Side-chain swaps in an antibody Fv modelled against an archaeal UPF0033 protein

The target was a small archaeal protein containing a UPF0033 domain. The site lay mostly on two helices, with neighbouring loops and the edge of a strand, and it mixed charged side chains with nonpolar ones. All structures and binding effects described here were predicted by computation, and none is an experimental finding.

Target sequence: MKKVSEEVVQRLDLKGEVCPVPVMRVRDKLKEMAPGEILEVICDCPPSKRNIQRLAEREGHEVVGLLEEGAVFKMYIKKK

Starting Fv: VH: EVQLQQSGPELVQPGASVKISCKTSGYSSKDSGIHWVKQSHGKSLEWIGGINPDTGKASYKQSFKDKATLTVDKSSSTAYMELNSLTSEDSAVYYCATMILAYWGQGTLVTVSA VL: DILLTQSPAILSVSPGERVSFSCRASQSIDFQLHWFQQRINGSPRLLIEYVLLLRSGIPSRFSGSGSGTDFTLTINSVESEDIADYYCQQDEHPPTTFGSGTKLEIK

Modelled complex:
């Protein structure tokens, strides 16, 4: 069974960005991705975690993984 | 192609109950809940509650907890809202919506008249 | 529950004018403020999410701004198809609530 991190096609490093910039960047990146591709989002803005999860649901994408280490989280979003 | 198709208008008497249907298509229903929203004539929108179509678990705004009952028939991809003990204050257009209110049904007019 | 107060209740403008809709929250809702359009006999239509992100298919003449408790929807050049009611909605604090609404009229 493959780890989600091994299936990542695109990566977006948003450490140091403040709300609502992370949500904006994620939406724009997902628009240019092909269905089935997985985006790794790296961010250290805690409110952005919820905002990005909700964006993914509202746009019809799937959050397939979330890893948290201190203030930094890595979120894996499958473009549908 | 996300679509929500609601049942037609209802004219009912006070004290009766009504059951409104919302048939969904064009997305995987397990990925998003079904929400219900009330709009009285010429007034704002009021969230009633939501239901997880996969588990059937519902949550309600406190003011609707004794008024509305949300159910789902997973086999037909249809959600239902039943309104009980109708009064004139329940006369409104009722909407279903999904994808965290991104997609809406066409609305169902309920008119309660003596 | 979070009260969202929209002002004014009615905006009456000429085609091509810039118009702004105000939404004020009774307490901070961070960036969890969304805007809906509802044309006569139509269902609500999500225009803008998270204060400023335009939904796909929404014309670029629409924009949003604000944070915390004060939010604004702007149409930079009103067109006749924009005649509608406009609502803000918050989903930071359960239950989700909608604003009182602003009716846009073209004179």

Numbering runs sequentially along each chain. Antibody residues are marked heavy-chain or light-chain, and all others belong to the target. Each candidate was made from and compared with the best design so far, called the parent sequence. The starting Fv could not be placed on the target with confidence.

The first candidate combined heavy-chain A102R in CDR-H3 with light-chain F31Y in CDR-L1, and was classified as affinity-reducing in the model. The swaps added a positive charge and a hydroxyl group, but the Fv still lacked a dependable position, so no contact could explain the decline.

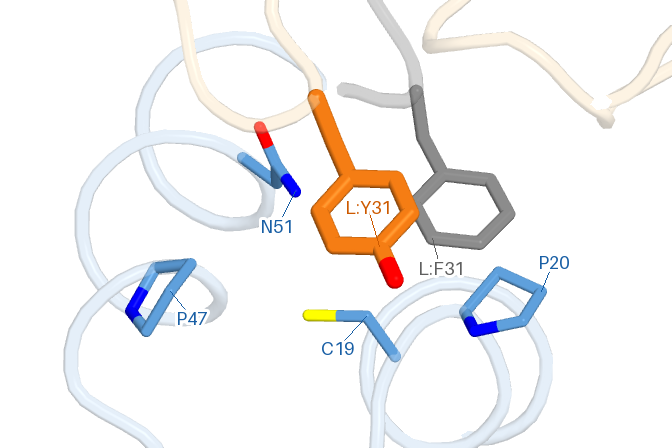
Light-chain F31Y is shown with target Cys19, Pro20, Pro47 and Asn51, with the old side chain gray, the new one orange and target residues blue. Here and below, any dashes link polar atoms that lie close in one sampled model; only those that persist from model to model count as bonds in the text.

Heavy-chain A102R was then tried alone, and modelled binding dropped. Replacing a methyl group with a long cationic side chain did not settle the complex in this background.

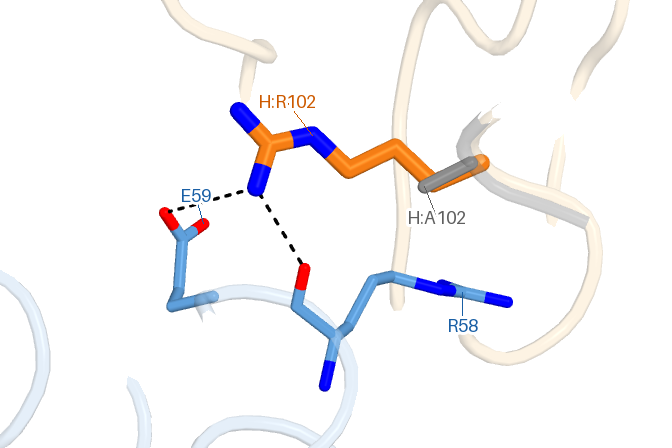
Heavy-chain A102R is shown with target Arg58 and Glu59.

For light-chain E92D in CDR-L3, the prediction was poorer binding. The swap kept the negative charge and shortened its reach by one methylene. The placement remained uncertain and offered no explanation.

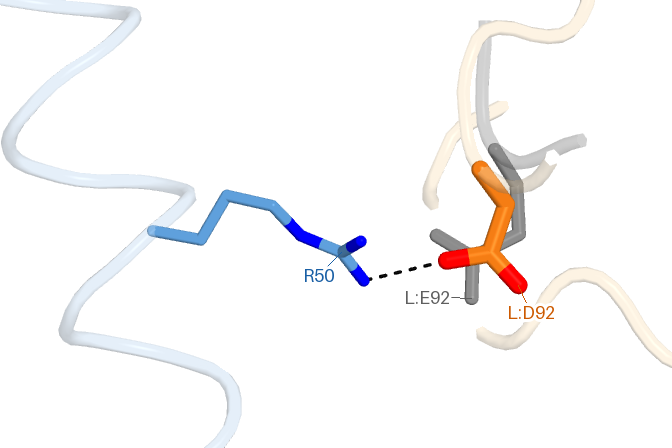
Light-chain E92D is shown with target Arg50.

The candidate carrying heavy-chain A102R with light-chain F31Y and L53M gave a predicted affinity loss. The last swap put a flexible, unbranched side chain into CDR-L2, but again no reliable interface emerged.

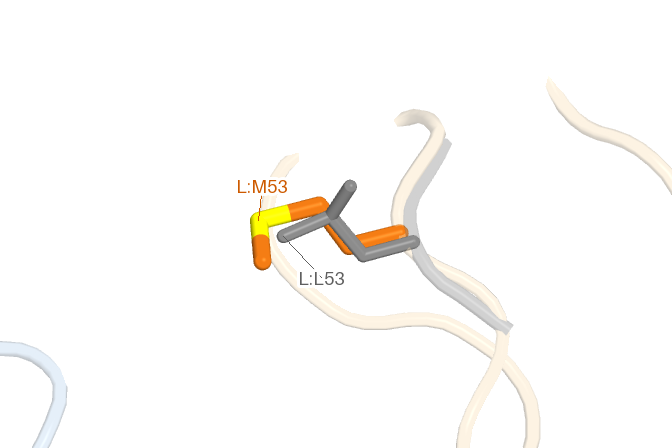
Light-chain L53M is shown with the old binder laid onto the new pose and no target residue near enough to draw.

Heavy-chain M99E with light-chain E49Y, Y50P and E92D was classified as affinity-reducing in the model. This set moved charge between the chains and placed a rigid proline at the start of CDR-L2. Its contacts were too uncertain to interpret, and the starting Fv remained the parent sequence.

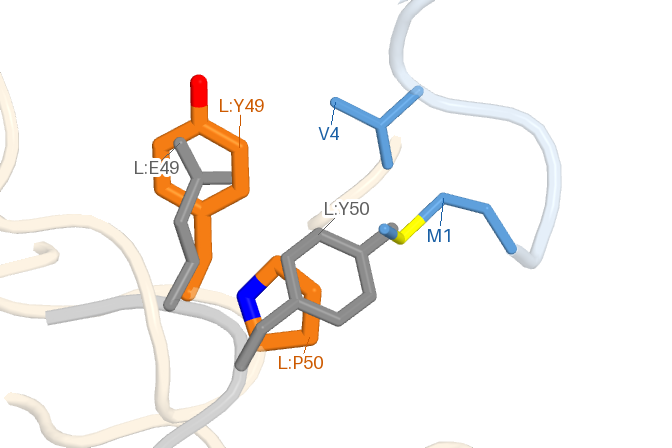
Light-chain Y50P and E49Y are shown with target Met1 and Val4, the old binder laid onto the new pose.

When light-chain F31Y, Q32N and L53M were tried together, modelled binding rose, and the Fv took up a well-defined position. Light-chain Tyr31 lay against target Cys19, Pro20 and Val23 and formed a hydrogen bond to Asn51, as did light-chain Asn32. Light-chain Met53 rested on target Val23, Met24 and Arg27.

An aromatic ring and a methionine plausibly suited this largely nonpolar patch, while the short amide found a polar partner beside it. F31Y and L53M had already appeared in a losing combination, which suggested that context mattered, although no swap was isolated. All three entered the parent sequence.

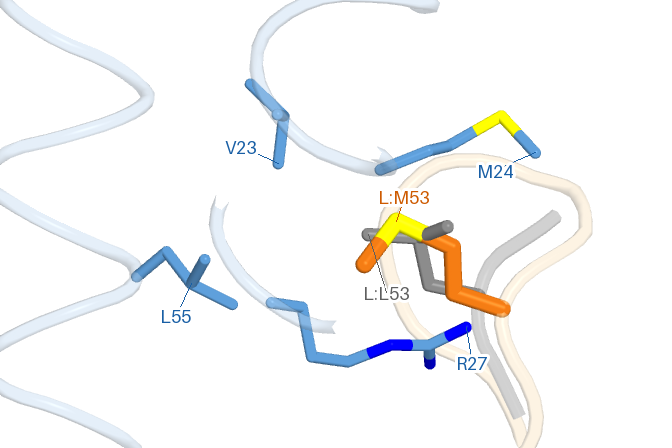
Light-chain L53M is shown with target Val23, Met24, Arg27 and Leu55.

For heavy-chain S32G in CDR-H1, the prediction was much poorer binding. The serine had sat against target Glu57 and made a hydrogen bond to it. With glycine, the complex was no longer well defined. Loss of the hydroxyl, greater loop flexibility or both could have been responsible.

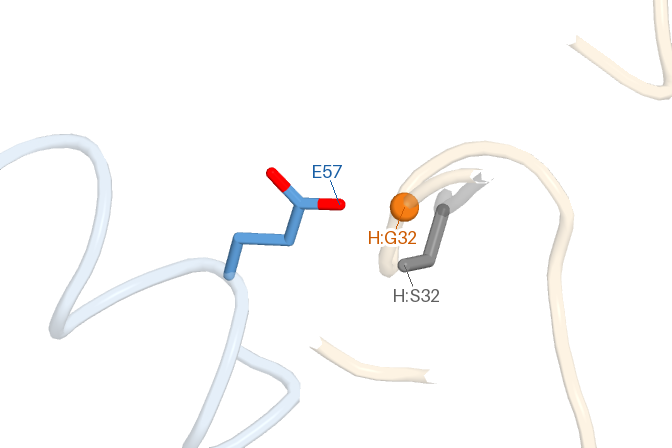
Heavy-chain S32G is shown with target Glu57, the variant laid onto the earlier pose.

Heavy-chain M99F in CDR-H3 gave a predicted affinity gain. The methionine had only grazed target Glu57 and Arg58, whereas the phenylalanine lay against Gly60. A glycine leaves its backbone exposed and may have offered room for a flat ring. Elsewhere, light-chain Asp91 gained a salt bridge with target Arg50. The swap was kept.

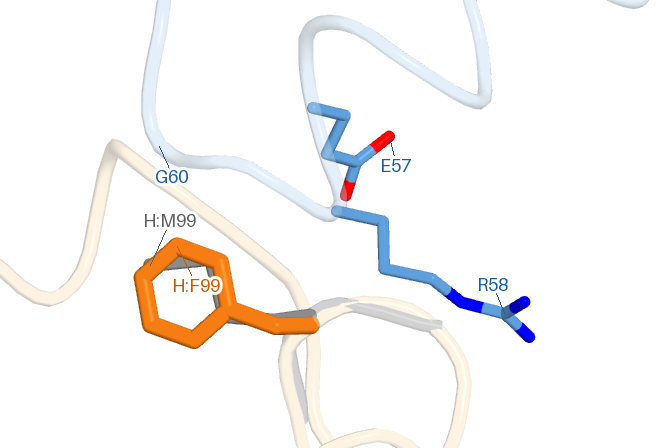
Heavy-chain M99F is shown with target Glu57, Arg58 and Gly60.

The neighbouring swap, heavy-chain I100T, was classified as strongly affinity-reducing in the model. The isoleucine had nestled against target Arg54 and Glu57, with its backbone hydrogen-bonded to Arg58, and the candidate lost this defined arrangement. Long charged residues have nonpolar stems, which the smaller, more polar threonine probably covered less well.

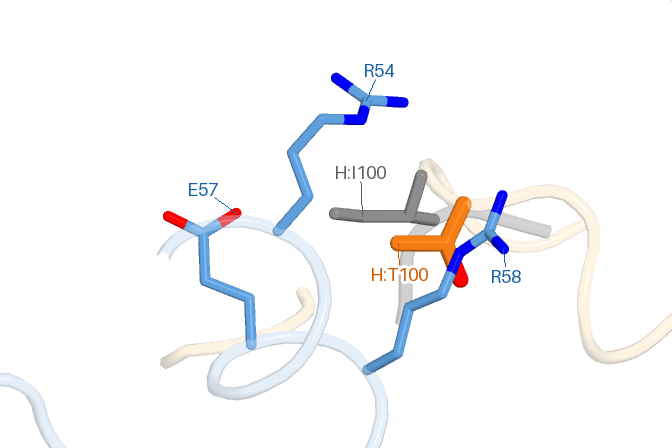
Heavy-chain I100T is shown with target Arg54, Glu57 and Arg58.

Heavy-chain I100Y was tried with light-chain L54S, and modelled binding dropped sharply. One swap put a bulky ring where isoleucine had met target Arg54 and Glu57. The other shrank a CDR-L2 residue whose backbone had bonded to target Arg27. The Fv could no longer be placed reliably, and this pair alone could not show which swap was responsible.

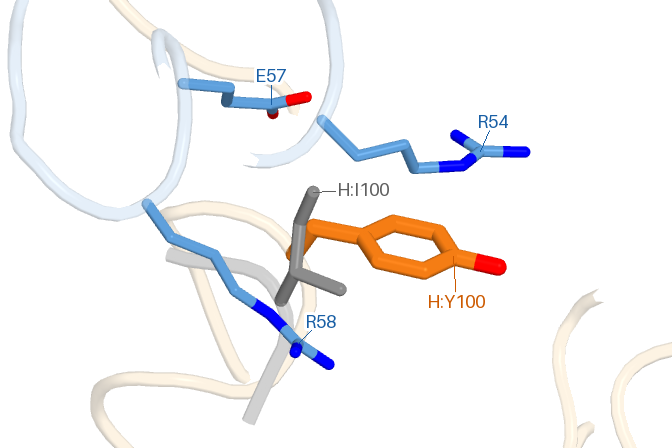
Heavy-chain I100Y is shown with target Arg54, Glu57 and Arg58.

For heavy-chain G33S with light-chain L54S, the prediction was improved binding. Heavy-chain Ser33 only brushed target Glu57, as the glycine had, and light-chain Ser54 kept the backbone hydrogen bond to Arg27. These unchanged contacts did not explain the gain, but they illustrated how a bond made by the backbone can survive a change of side chain. Both swaps were carried forward.

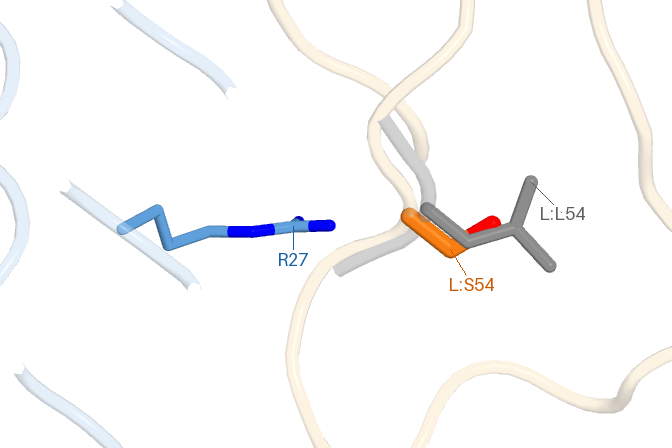
Light-chain L54S is shown with target Arg27.

The candidate combining heavy-chain D31S and A102R with light-chain V51A and E92L gave a predicted affinity gain. Heavy-chain Ala102 had simply rested against target Arg58. The arginine kept that contact and added a hydrogen bond to the Arg58 backbone and a salt bridge with Glu59. Heavy-chain Ser31 gave up the aspartate's salt bridge with target Lys80 and only skimmed Glu57. Light-chain position 51 had no steady contact before or after, and light-chain Leu92 lost the glutamate's faint contact with target Arg50.

The arginine offered the most visible explanation, though it was not tested alone in this background. Its earlier losses had come in an Fv without a settled position, a reminder that a swap's value can depend on the surrounding sequence. All four swaps joined the parent sequence.

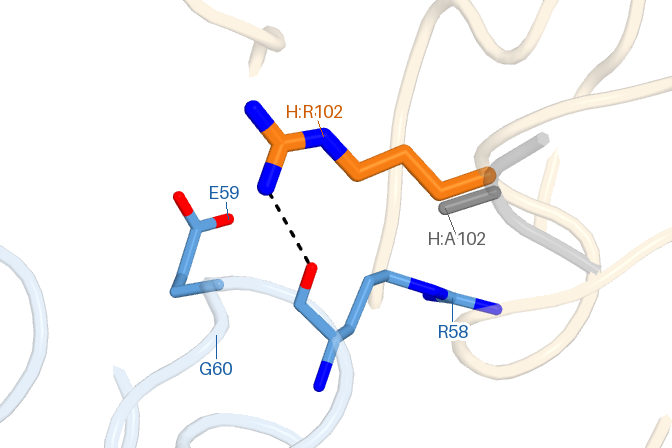
Heavy-chain A102R is shown with target Arg58, Glu59 and Gly60.

Heavy-chain I100Y on its own was classified as strongly affinity-reducing in the model. The isoleucine had by now been fitted against target Arg54, Glu57 and Arg58, and tyrosine left the complex unresolved. This pointed to the same swap as the likely cause of the earlier loss with L54S. Since threonine had also fared badly, the position seemed to need a nonpolar side chain of moderate size.

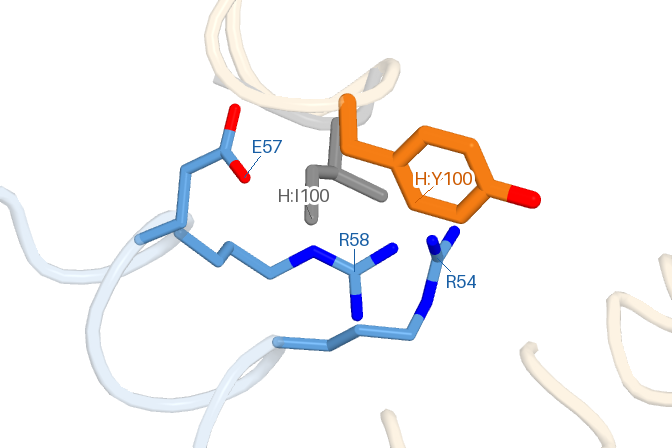
Heavy-chain I100Y is shown with target Arg54, Glu57 and Arg58, the variant laid onto the earlier pose.

Heavy-chain S32N, I100W and R102I were tried with light-chain R55N, and modelled binding dropped steeply. The swaps replaced the serine bonded to target Glu57, the closely fitted isoleucine and both arginines paired with Glu59. No dependable placement remained. Tryptophan may have been too bulky, as tyrosine had seemed to be, but the effects could not be separated.

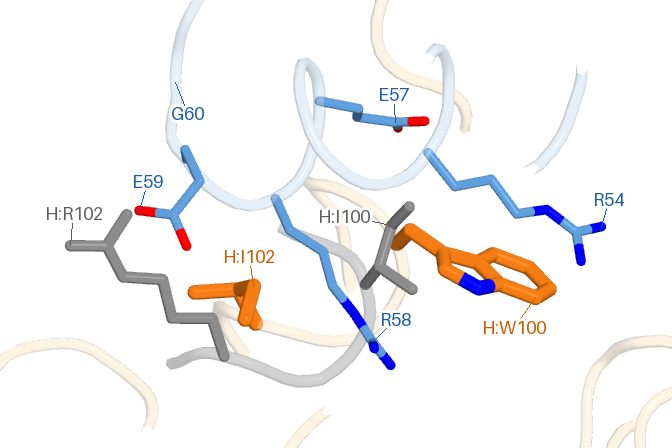
Heavy-chain I100W and R102I are shown with target Arg54, Glu57, Arg58, Glu59 and Gly60.

For light-chain Y31V, the prediction was much poorer binding. The tyrosine had covered target Cys19 and Pro20, and with valine the Fv's position became uncertain. Aromatic rings stack well against proline, and the short, branched valine probably could not supply the same reach or surface.

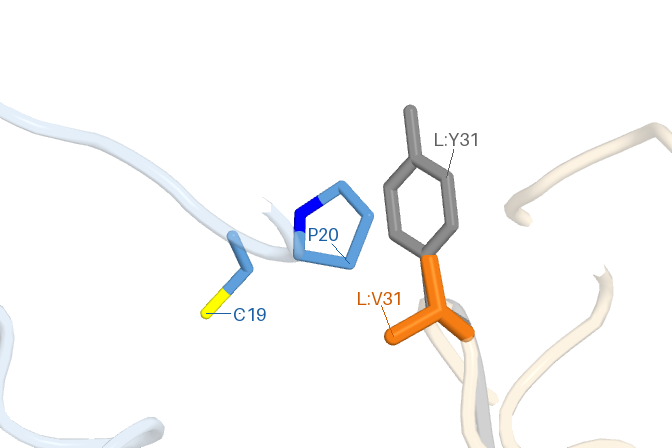
Light-chain Y31V is shown with target Cys19 and Pro20, the variant laid onto the earlier pose.

Heavy-chain S31A with light-chain H34W, Y50L and R55Y gave a predicted affinity loss, and the Fv adopted a different pose. Light-chain Tyr50 had lain against target Val23 and Asn51 and bonded to the Asn51 backbone, whereas leucine kept only the packing with Asn51. Light-chain Tyr55 found no steady partner in place of the arginine's salt bridge with Glu59.

There were new contacts too. Light-chain Trp34 leaned on target Arg50, where the histidine had just grazed Arg58. Heavy-chain Ala31 traded a slight contact with target Glu57 for a hydrogen bond between its backbone and that of Leu66. These evidently did not compensate, although the shifted pose prevented blaming any single swap.

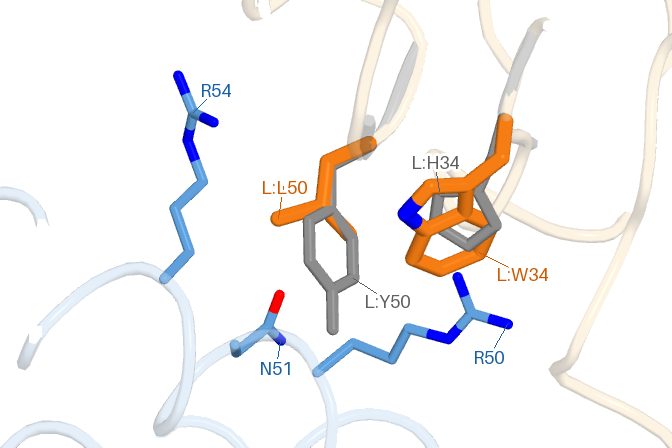
Light-chain Y50L and H34W are shown with target Arg50, Asn51 and Arg54, the old binder laid onto the new pose.

Light-chain N32D with M53E was classified as strongly affinity-reducing in the model. The swaps put carboxylates in place of the amide bonded to target Asn51 and the methionine resting on Val23, Met24 and Arg27, and the interface lost its definition. Aspartate cannot donate a side-chain hydrogen bond, and glutamate is costly to bury against nonpolar groups even with an arginine nearby. Either could have contributed.

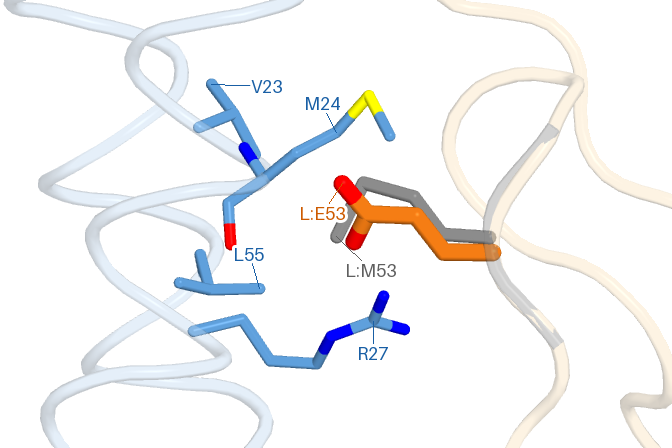
Light-chain M53E is shown with target Val23, Met24, Arg27 and Leu55, the variant laid onto the earlier pose.

When light-chain R55L in CDR-L2 was tried, modelled binding rose. The arginine's salt bridge with target Glu59 gave way to a glancing contact, while light-chain Tyr50 gained packing against target Leu55. A surface salt bridge can be worth little after the cost of shedding water, and the leucine may have allowed a closer fit nearby. The swap was kept.

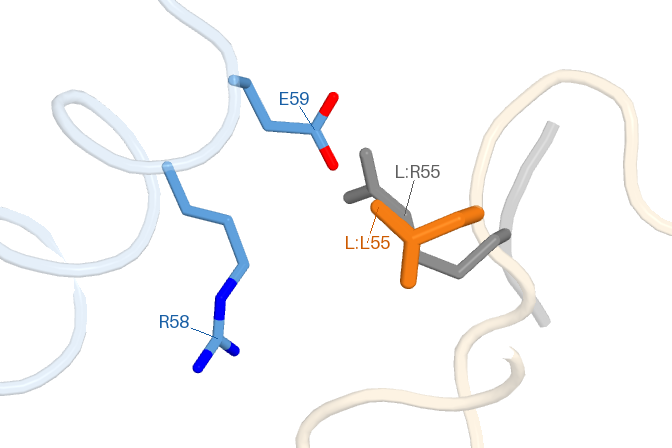
Light-chain R55L is shown with target Arg58 and Glu59.

This candidate was the best overall, with a confidently modelled interface and far better predicted binding than the start. It carried heavy-chain D31S, G33S, M99F and A102R, and light-chain F31Y, Q32N, V51A, L53M, L54S, R55L and E92L.

Final Fv: VH: EVQLQQSGPELVQPGASVKISCKTSGYSSKSSSIHWVKQSHGKSLEWIGGINPDTGKASYKQSFKDKATLTVDKSSSTAYMELNSLTSEDSAVYYCATFILRYWGQGTLVTVSA VL: DILLTQSPAILSVSPGERVSFSCRASQSIDYNLHWFQQRINGSPRLLIEYALMSLSGIPSRFSGSGSGTDFTLTINSVESEDIADYYCQQDLHPPTTFGSGTKLEIK

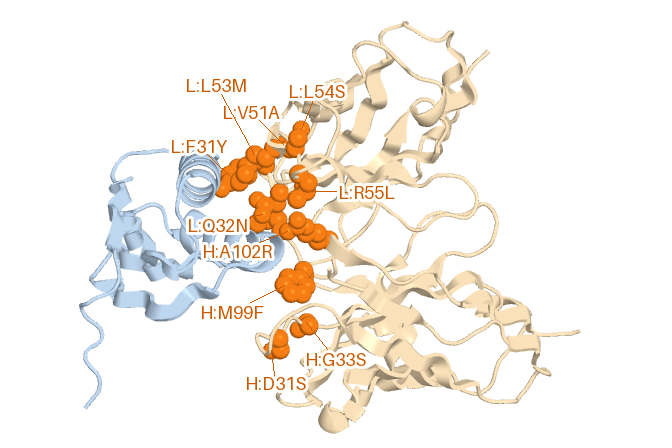
The whole final complex is shown with the target pale blue, the binder pale orange and side chains that differ from the start as orange spheres.

The predictions favored a binder that covered two adjoining areas of the target. Around Cys19, Pro20, Val23 and Met24, they favored aromatic and nonpolar side chains, supplied by light-chain Tyr31, Tyr50 and Met53, with light-chain Asn32 and Tyr50 hydrogen-bonding to target Asn51. Along target Arg54 to Gly60, they favored a compact isoleucine at heavy-chain 100, a phenylalanine at heavy-chain 99 and a serine at heavy-chain 32 for Glu57. Heavy-chain Arg102 bonded to the target's Arg58 backbone, while light-chain Glu49 and Asp91 formed salt bridges with Arg58 and Arg54 respectively, although neither acid was tested alone.

The predictions disfavored a polar or bulky residue at heavy-chain 100, glycine at heavy-chain 32, loss of the ring at light-chain 31, and acids introduced together at light-chain 32 and 53. Salt bridges to target Glu59 and Lys80 appeared dispensable, and close packing supported by hydrogen bonds seemed to matter more than pairing every charge.